# A helical minibinder against a NUDIX domain

The target was a NUDIX domain-containing protein from Devosiaceae.

Target sequence: MTSFADSYLGQLRALVGSRELLVPGTRIVIENEAGYILLDFRPDFLRWALPGGACEPSERVEETIVREVLEESGLVITDVKPIGFASDPAWETTTFPNGDVCRNFAMIFTTRAFEGEPVPRDGEALEYRWFDPHDLPDMVANHRRSVDAWLRWKAGGSFQLT

Starting binder: GEPITEKEYMELLEVGRDTAYEVVDTEGKDLYKIKEKINKFEEAYEALKDRMTSKSREFFETAIFVLNMNIDKAIKESQ

Computed backbone of the complex, before any changes:
């Protein structure tokens, strides 16, 4: 069992309260054969988001995204490719409903290599669903920016900084 | 005590998901009926919470808090 309180971020939060924490993390665009991408429906913002999560001290960033996707959805992903990095303070400062503030520094990954069916498992999402990236639902804003960056990367762009 | 079953978890999750869909699109709907759906979701959660992990409790409590905040704001604005 992995609670927030036992995580590295949770342990830091216990020491500093609601102060802004700089959080190394990950997001991923998982693309299926139809060209659709996987989103999760977040209850904390009542909006759709990319799968992802914060790094633990013992992890390389590619290990983080594999673990988070497995824990949250049950999907086993491989061949993850870094396509961008999100760090703009105007878009990457998140205030959660409980008042905690995180300033995100997130590697953006993509993959087409996954096994299994996504199912809400670990208290992260109300639903998982595949969406056409050109007809997206209401998304958490910084995650929508990550999808837009992924589209630029797919169209031949370089590594995306957002 | 005995842990929550997968069936109980998935049923509670479905109630929460269906309630959230009502809250994100209130146009033309009876706001007090949506509030009642949130109350039923909370009652179902309360019946199970002592058999959940702390992570699951935090998840459902966050969901209930956010749903109430949004619907209470909508009700206040409708008055």

Every structure and binding outcome here was computed, and none was measured in an experiment.

## Along the target's Pro120 to Arg129 stretch

We began with Y9R and F59Y, and predicted binding dropped sharply. Binder position 9 only grazed the target either way. But Phe59, on the binder's third helix, had rested against target Pro43 and Gly123 through Leu126. Tyrosine hydrogen-bonded to Glu124 while losing Pro43, Ala125 and Leu126, perhaps trading away useful nonpolar contact.

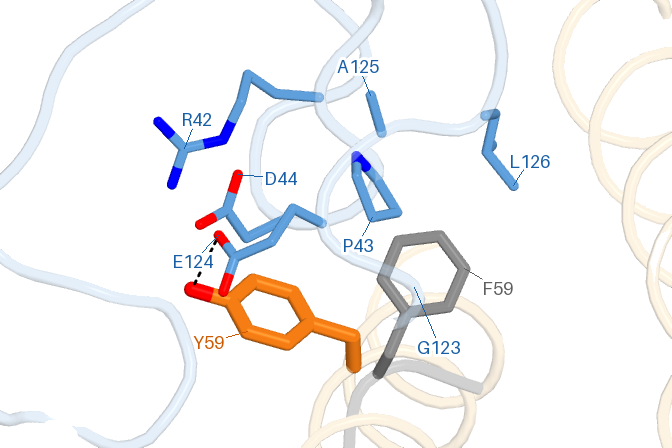
F59Y near target Pro43 and Gly123 through Leu126, with the old side chain gray, the new one orange and target residues blue. These views use one predicted model apiece and draw its polar contacts as dashes; the discussion ignores those that don't recur across predictions.

The next variant, Y21W with F59W, strongly reduced modelled affinity. Tyr21, on the binder's first helix, had touched target Phe41 and hydrogen-bonded to Glu127 and Arg129. With two tryptophans, no reliable complex emerged; either may have been too bulky.

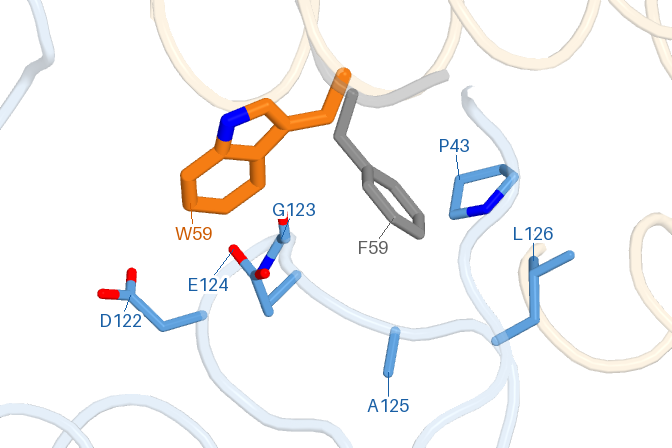
F59W laid onto the earlier pose, near target Pro43 and Asp122 through Leu126.

Predicted binding by the G16M and Y21D variant trailed far behind the starting design, still the best so far. Its placement was uncertain. Methionine may have crowded target Leu126, which binder Gly16 had just brushed, or aspartate may have repelled target Glu127.

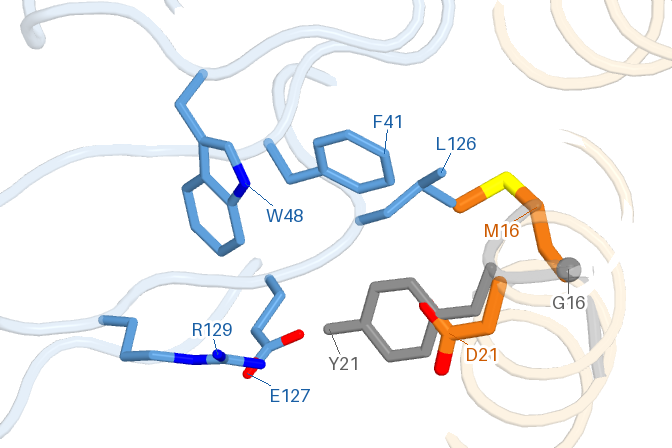
Y21D and G16M laid onto the earlier pose, near target Phe41, Leu126, Glu127 and Arg129.

The M10F substitution was about neutral for predicted binding and was not kept. The ring turned a glancing contact with target Val119 and Pro120 into real packing, so extra contact alone was apparently not enough.

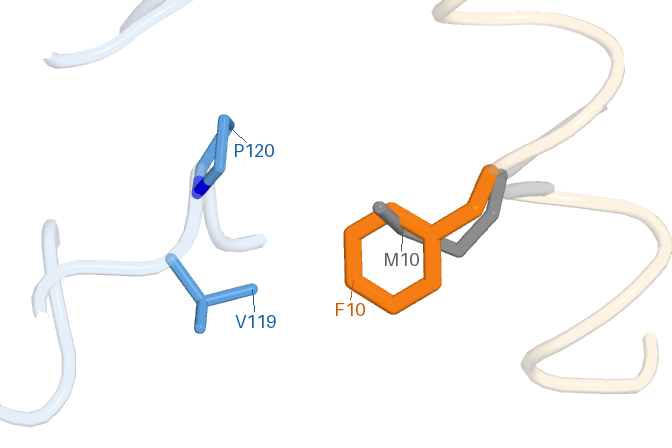
M10F beside target Val119 and Pro120.

In silico, affinity declined steeply with F59L and A63Q. Leucine retained only target Gly123 from phenylalanine's broad footprint, while glutamine, like alanine, lay against Pro43, plausibly a poor partner for a polar amide. Elsewhere, binder Tyr21 lost its hydrogen bond to target Arg129.

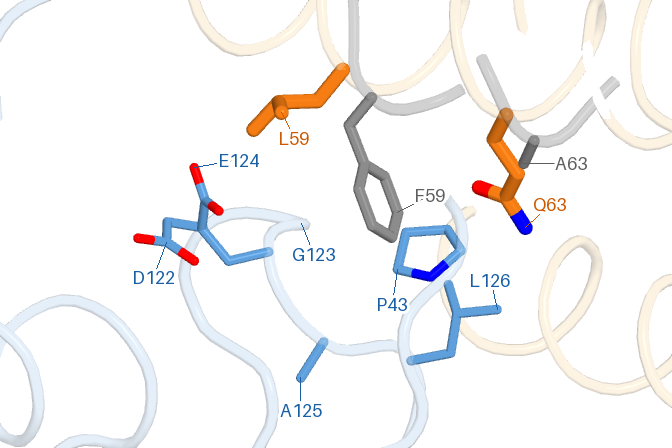
F59L and A63Q near target Pro43 and Asp122 through Leu126.

## The binder's first helix, facing target Phe41 and Glu127

For the R17F variant, computed affinity fell heavily. Binder Arg17 had lain against target Glu127, and phenylalanine left no trustworthy pose. A flexible, positive side chain probably suited that acidic neighbor better than a rigid ring.

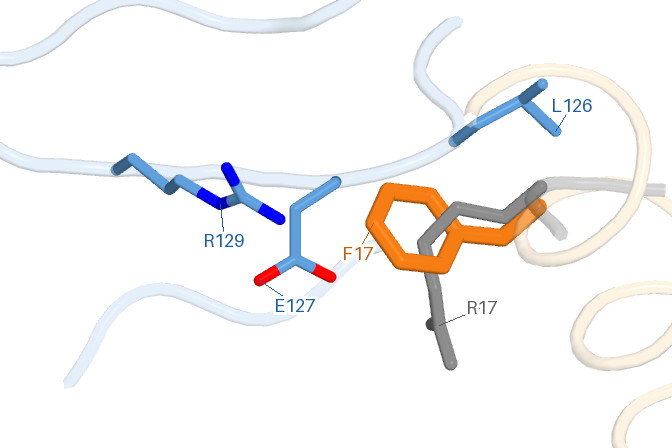
R17F near target Leu126, Glu127 and Arg129.

Given A20E and F65M, predicted binding again dropped sharply, and the binder could not be placed with confidence. Binder Ala20 had sat against target Phe41, and Phe65 against target Pro97. Burying a charge or losing the ring on proline could each have been costly.

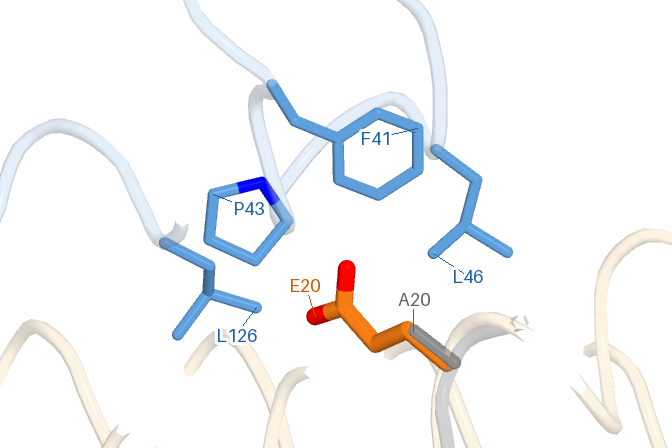
A20E near target Phe41, Pro43, Leu46 and Leu126.

Together, Y21F and E58I were roughly affinity-neutral in the model and were set aside. Phenylalanine gave up both hydrogen bonds but packed against target Phe41, Trp48 and Glu127, while binder position 58 lost a faint touch on target Phe4. Tyrosine's hydroxyl therefore seemed dispensable.

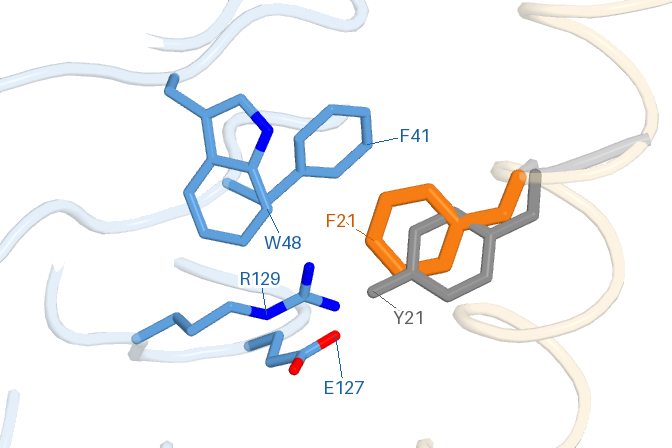
Y21F among target Phe41, Trp48, Glu127 and Arg129.

Predicted binding by the Y21H variant surpassed the starting design, making it the best design so far. Histidine kept the hydrogen bond to target Glu127 but let go of Arg129 and Phe41. A compact polar ring may have fitted more comfortably, though the contacts alone did not explain the gain.

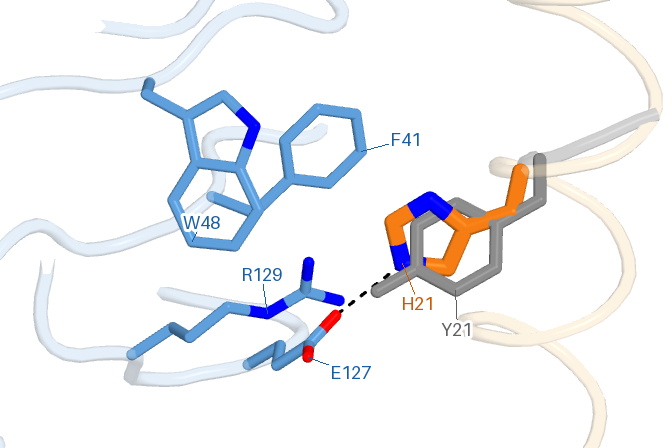
Y21H among target Phe41, Trp48, Glu127 and Arg129.

With His21 carried forward, the G16W substitution badly hurt predicted binding and gave no dependable pose. Glycine had left space beside target Leu126, and tryptophan, like methionine earlier, probably needed more room than there was.

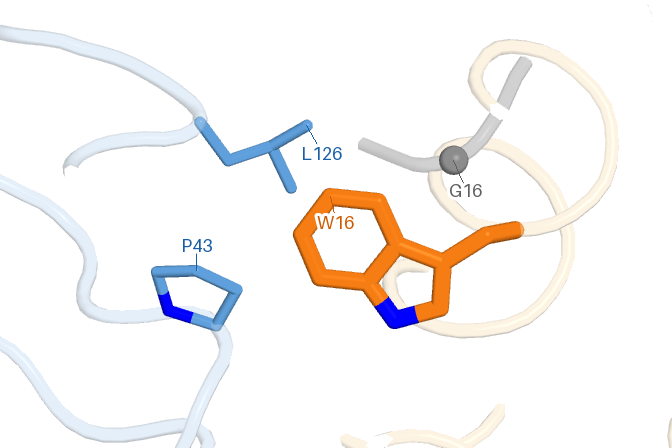
G16W near target Pro43 and Leu126.

## The patch of target Pro43, Leu46 and Leu126

In silico, the F59M and N70V variant's affinity declined relative to the best design so far. Methionine held target Pro43, Gly123 and Leu126 but lost Glu124 and Ala125, and valine reached Leu46 less well than asparagine had. Meanwhile, binder Thr53 gained a hydrogen bond to target Asp122 as Lys55 lost its own.

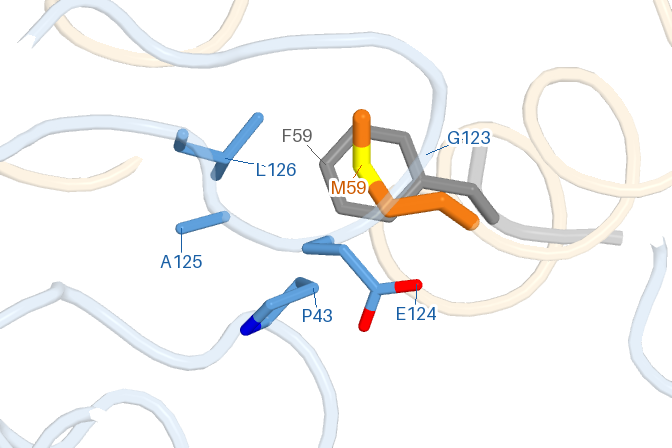
F59M near target Pro43 and Gly123 through Leu126.

For the E36S and A63L variant, predicted affinity improved, and both substitutions were kept. Binder position 36, on the second helix, made no lasting target contact either way. Leucine extended alanine's contact with target Pro43 to Leu126, and binder Arg17 gained a hydrogen bond to the Leu126 backbone. Bridging those nonpolar residues was a plausible cause, though A63L was never tried alone.

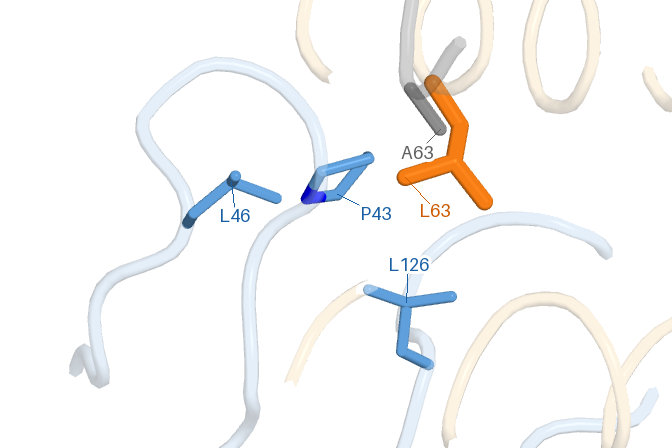
A63L among target Pro43, Leu46 and Leu126.

Given T19I and F59M on that background, modelled binding rose, giving a new best design so far. Binder position 19 stayed clear of the target, methionine touched only target Pro43 and Gly123, and binder Arg17 lost its new hydrogen bond. These contacts did not explain the gain. Notice that F59M had earlier been part of a loss: its companion substitution or the neighboring Leu63 may have made the difference.

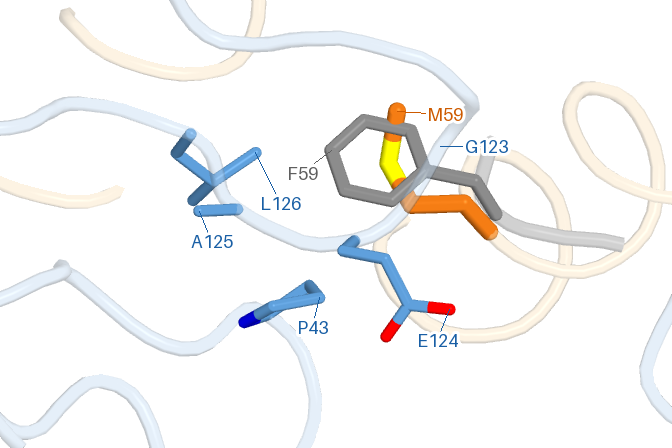
F59M beside target Pro43 and Gly123 through Leu126.

## Target Glu127 and Pro97

The pairing of H21R with F65K greatly reduced predicted affinity. Binder His21, by then touching target Phe41, had hydrogen-bonded to Glu127. Arginine formed a salt bridge with Glu127 but brought its positive charge close to Arg129. At binder position 65, lysine only skimmed target Pro97 and Asn98, where phenylalanine had packed against the proline.

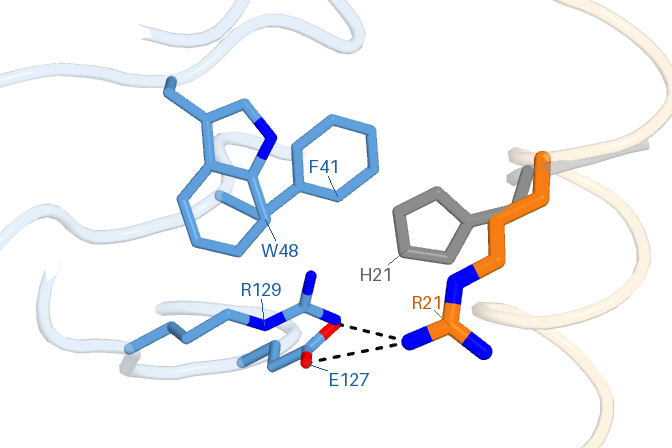
H21R among target Phe41, Trp48, Glu127 and Arg129.

With H21R and F65E, predicted binding also trailed the best design so far, though by less. Arginine met the same attraction and repulsion, and glutamate likewise only skimmed target Pro97 and Asn98. These two variants differed only at binder position 65, so glutamate appeared less harmful there than lysine, for reasons the contacts did not reveal.

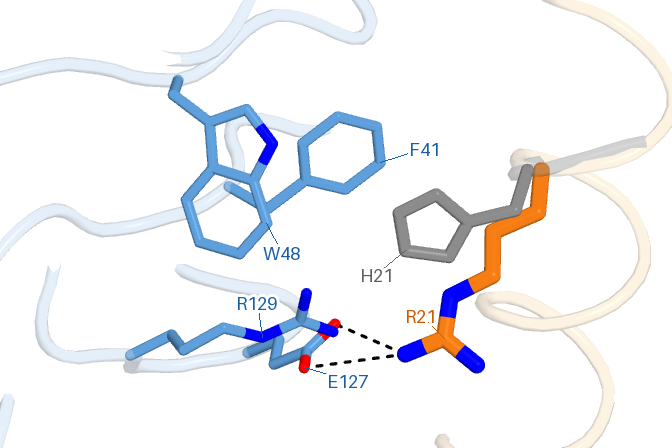
H21R beside target Phe41, Trp48, Glu127 and Arg129.

## The target's Asp122 loop and nearby Leu126

The K55Q substitution made little difference to predicted binding and was not adopted. Binder Lys55 had touched target Ser3 and Asp122 and formed a salt bridge with Glu124. Glutamine instead hydrogen-bonded to the Asp122 backbone, suggesting that either polar arrangement would serve.

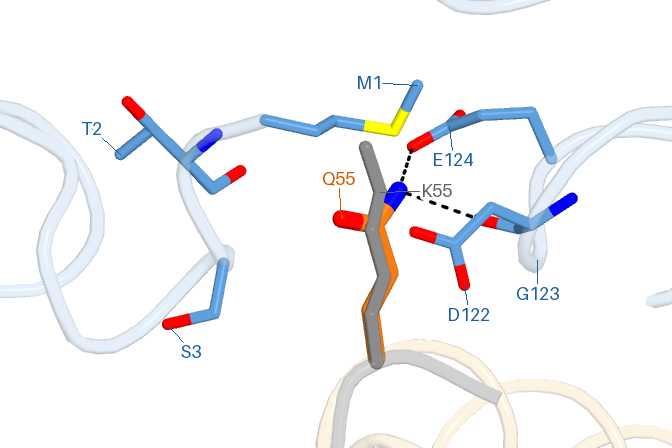
K55Q near target Ser3, Asp122 and Glu124.

In silico, affinity fell far below the best design so far with A20K and L63G, and no convincing pose remained. Lysine put a long, charged side chain where alanine had lightly touched target Phe41, Leu46 and Leu126. Glycine removed leucine's bridge between target Pro43 and Leu126 and may also have loosened the helix.

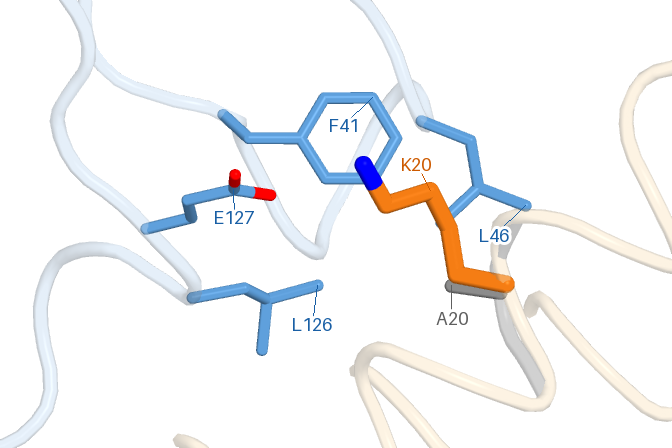
A20K laid onto the earlier pose, near target Phe41, Leu46, Leu126 and Glu127.

For the R17Q and M59R variant, computed affinity declined steeply. Gln17 kept arginine's contacts with target Leu126 and Glu127 and hydrogen-bonded to the Leu126 backbone. Arg59 bonded to the Gly123 backbone and reached Glu124 and Leu126, but left Pro43. The new bonds may not have repaid losing the charge at binder position 17 or placing one at 59.

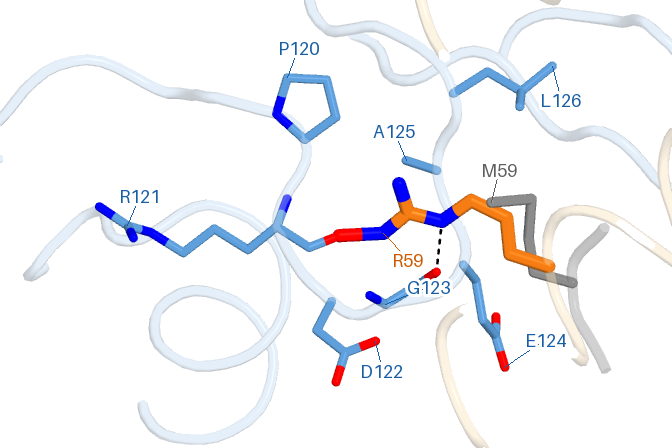
M59R along target Pro120 through Leu126.

## What this target wants from a binder

The best design overall carried T19I, Y21H, E36S, F59M and A63L. It was predicted to bind far better than the starting design, with a confidently modelled interface.

Final binder: GEPITEKEYMELLEVGRDIAHEVVDTEGKDLYKIKSKINKFEEAYEALKDRMTSKSREMFETLIFVLNMNIDKAIKESQ

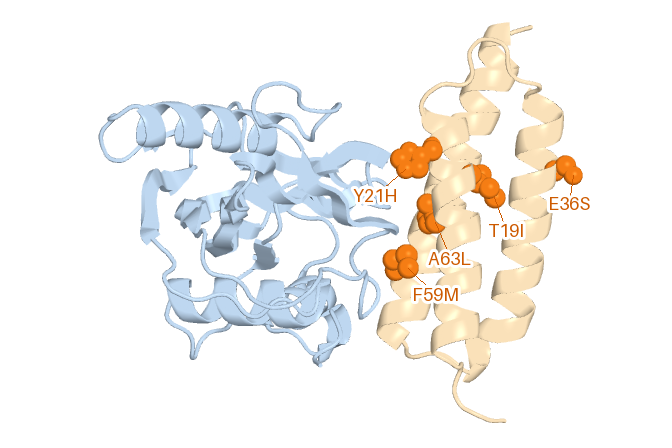
The whole final complex, with the target pale blue, the binder pale orange and side chains that differ from the start as orange spheres.

The predictions favored nonpolar cover for target Pro43 and Leu126, supplied by binder Met59 and Leu63, with Leu13 against Pro120 and Leu126. Binder Val24 and Val66 covered target Leu46, Thr62 met Asp44, and Phe65 lay on Pro97. Beside target Glu127, they favored arginine at binder position 17 and a modest ring at 21, where histidine did best. Position 55 accepted lysine or glutamine.

They argued against enlarging binder Gly16, putting a charge at 20, replacing the ring at 65, or placing arginine at 21 near target Arg129. At position 59, variants carrying tyrosine, tryptophan, leucine or arginine all fared badly. Most of these warnings came from paired substitutions, so individual blame remained uncertain, and an added hydrogen bond or salt bridge never guaranteed better predicted binding.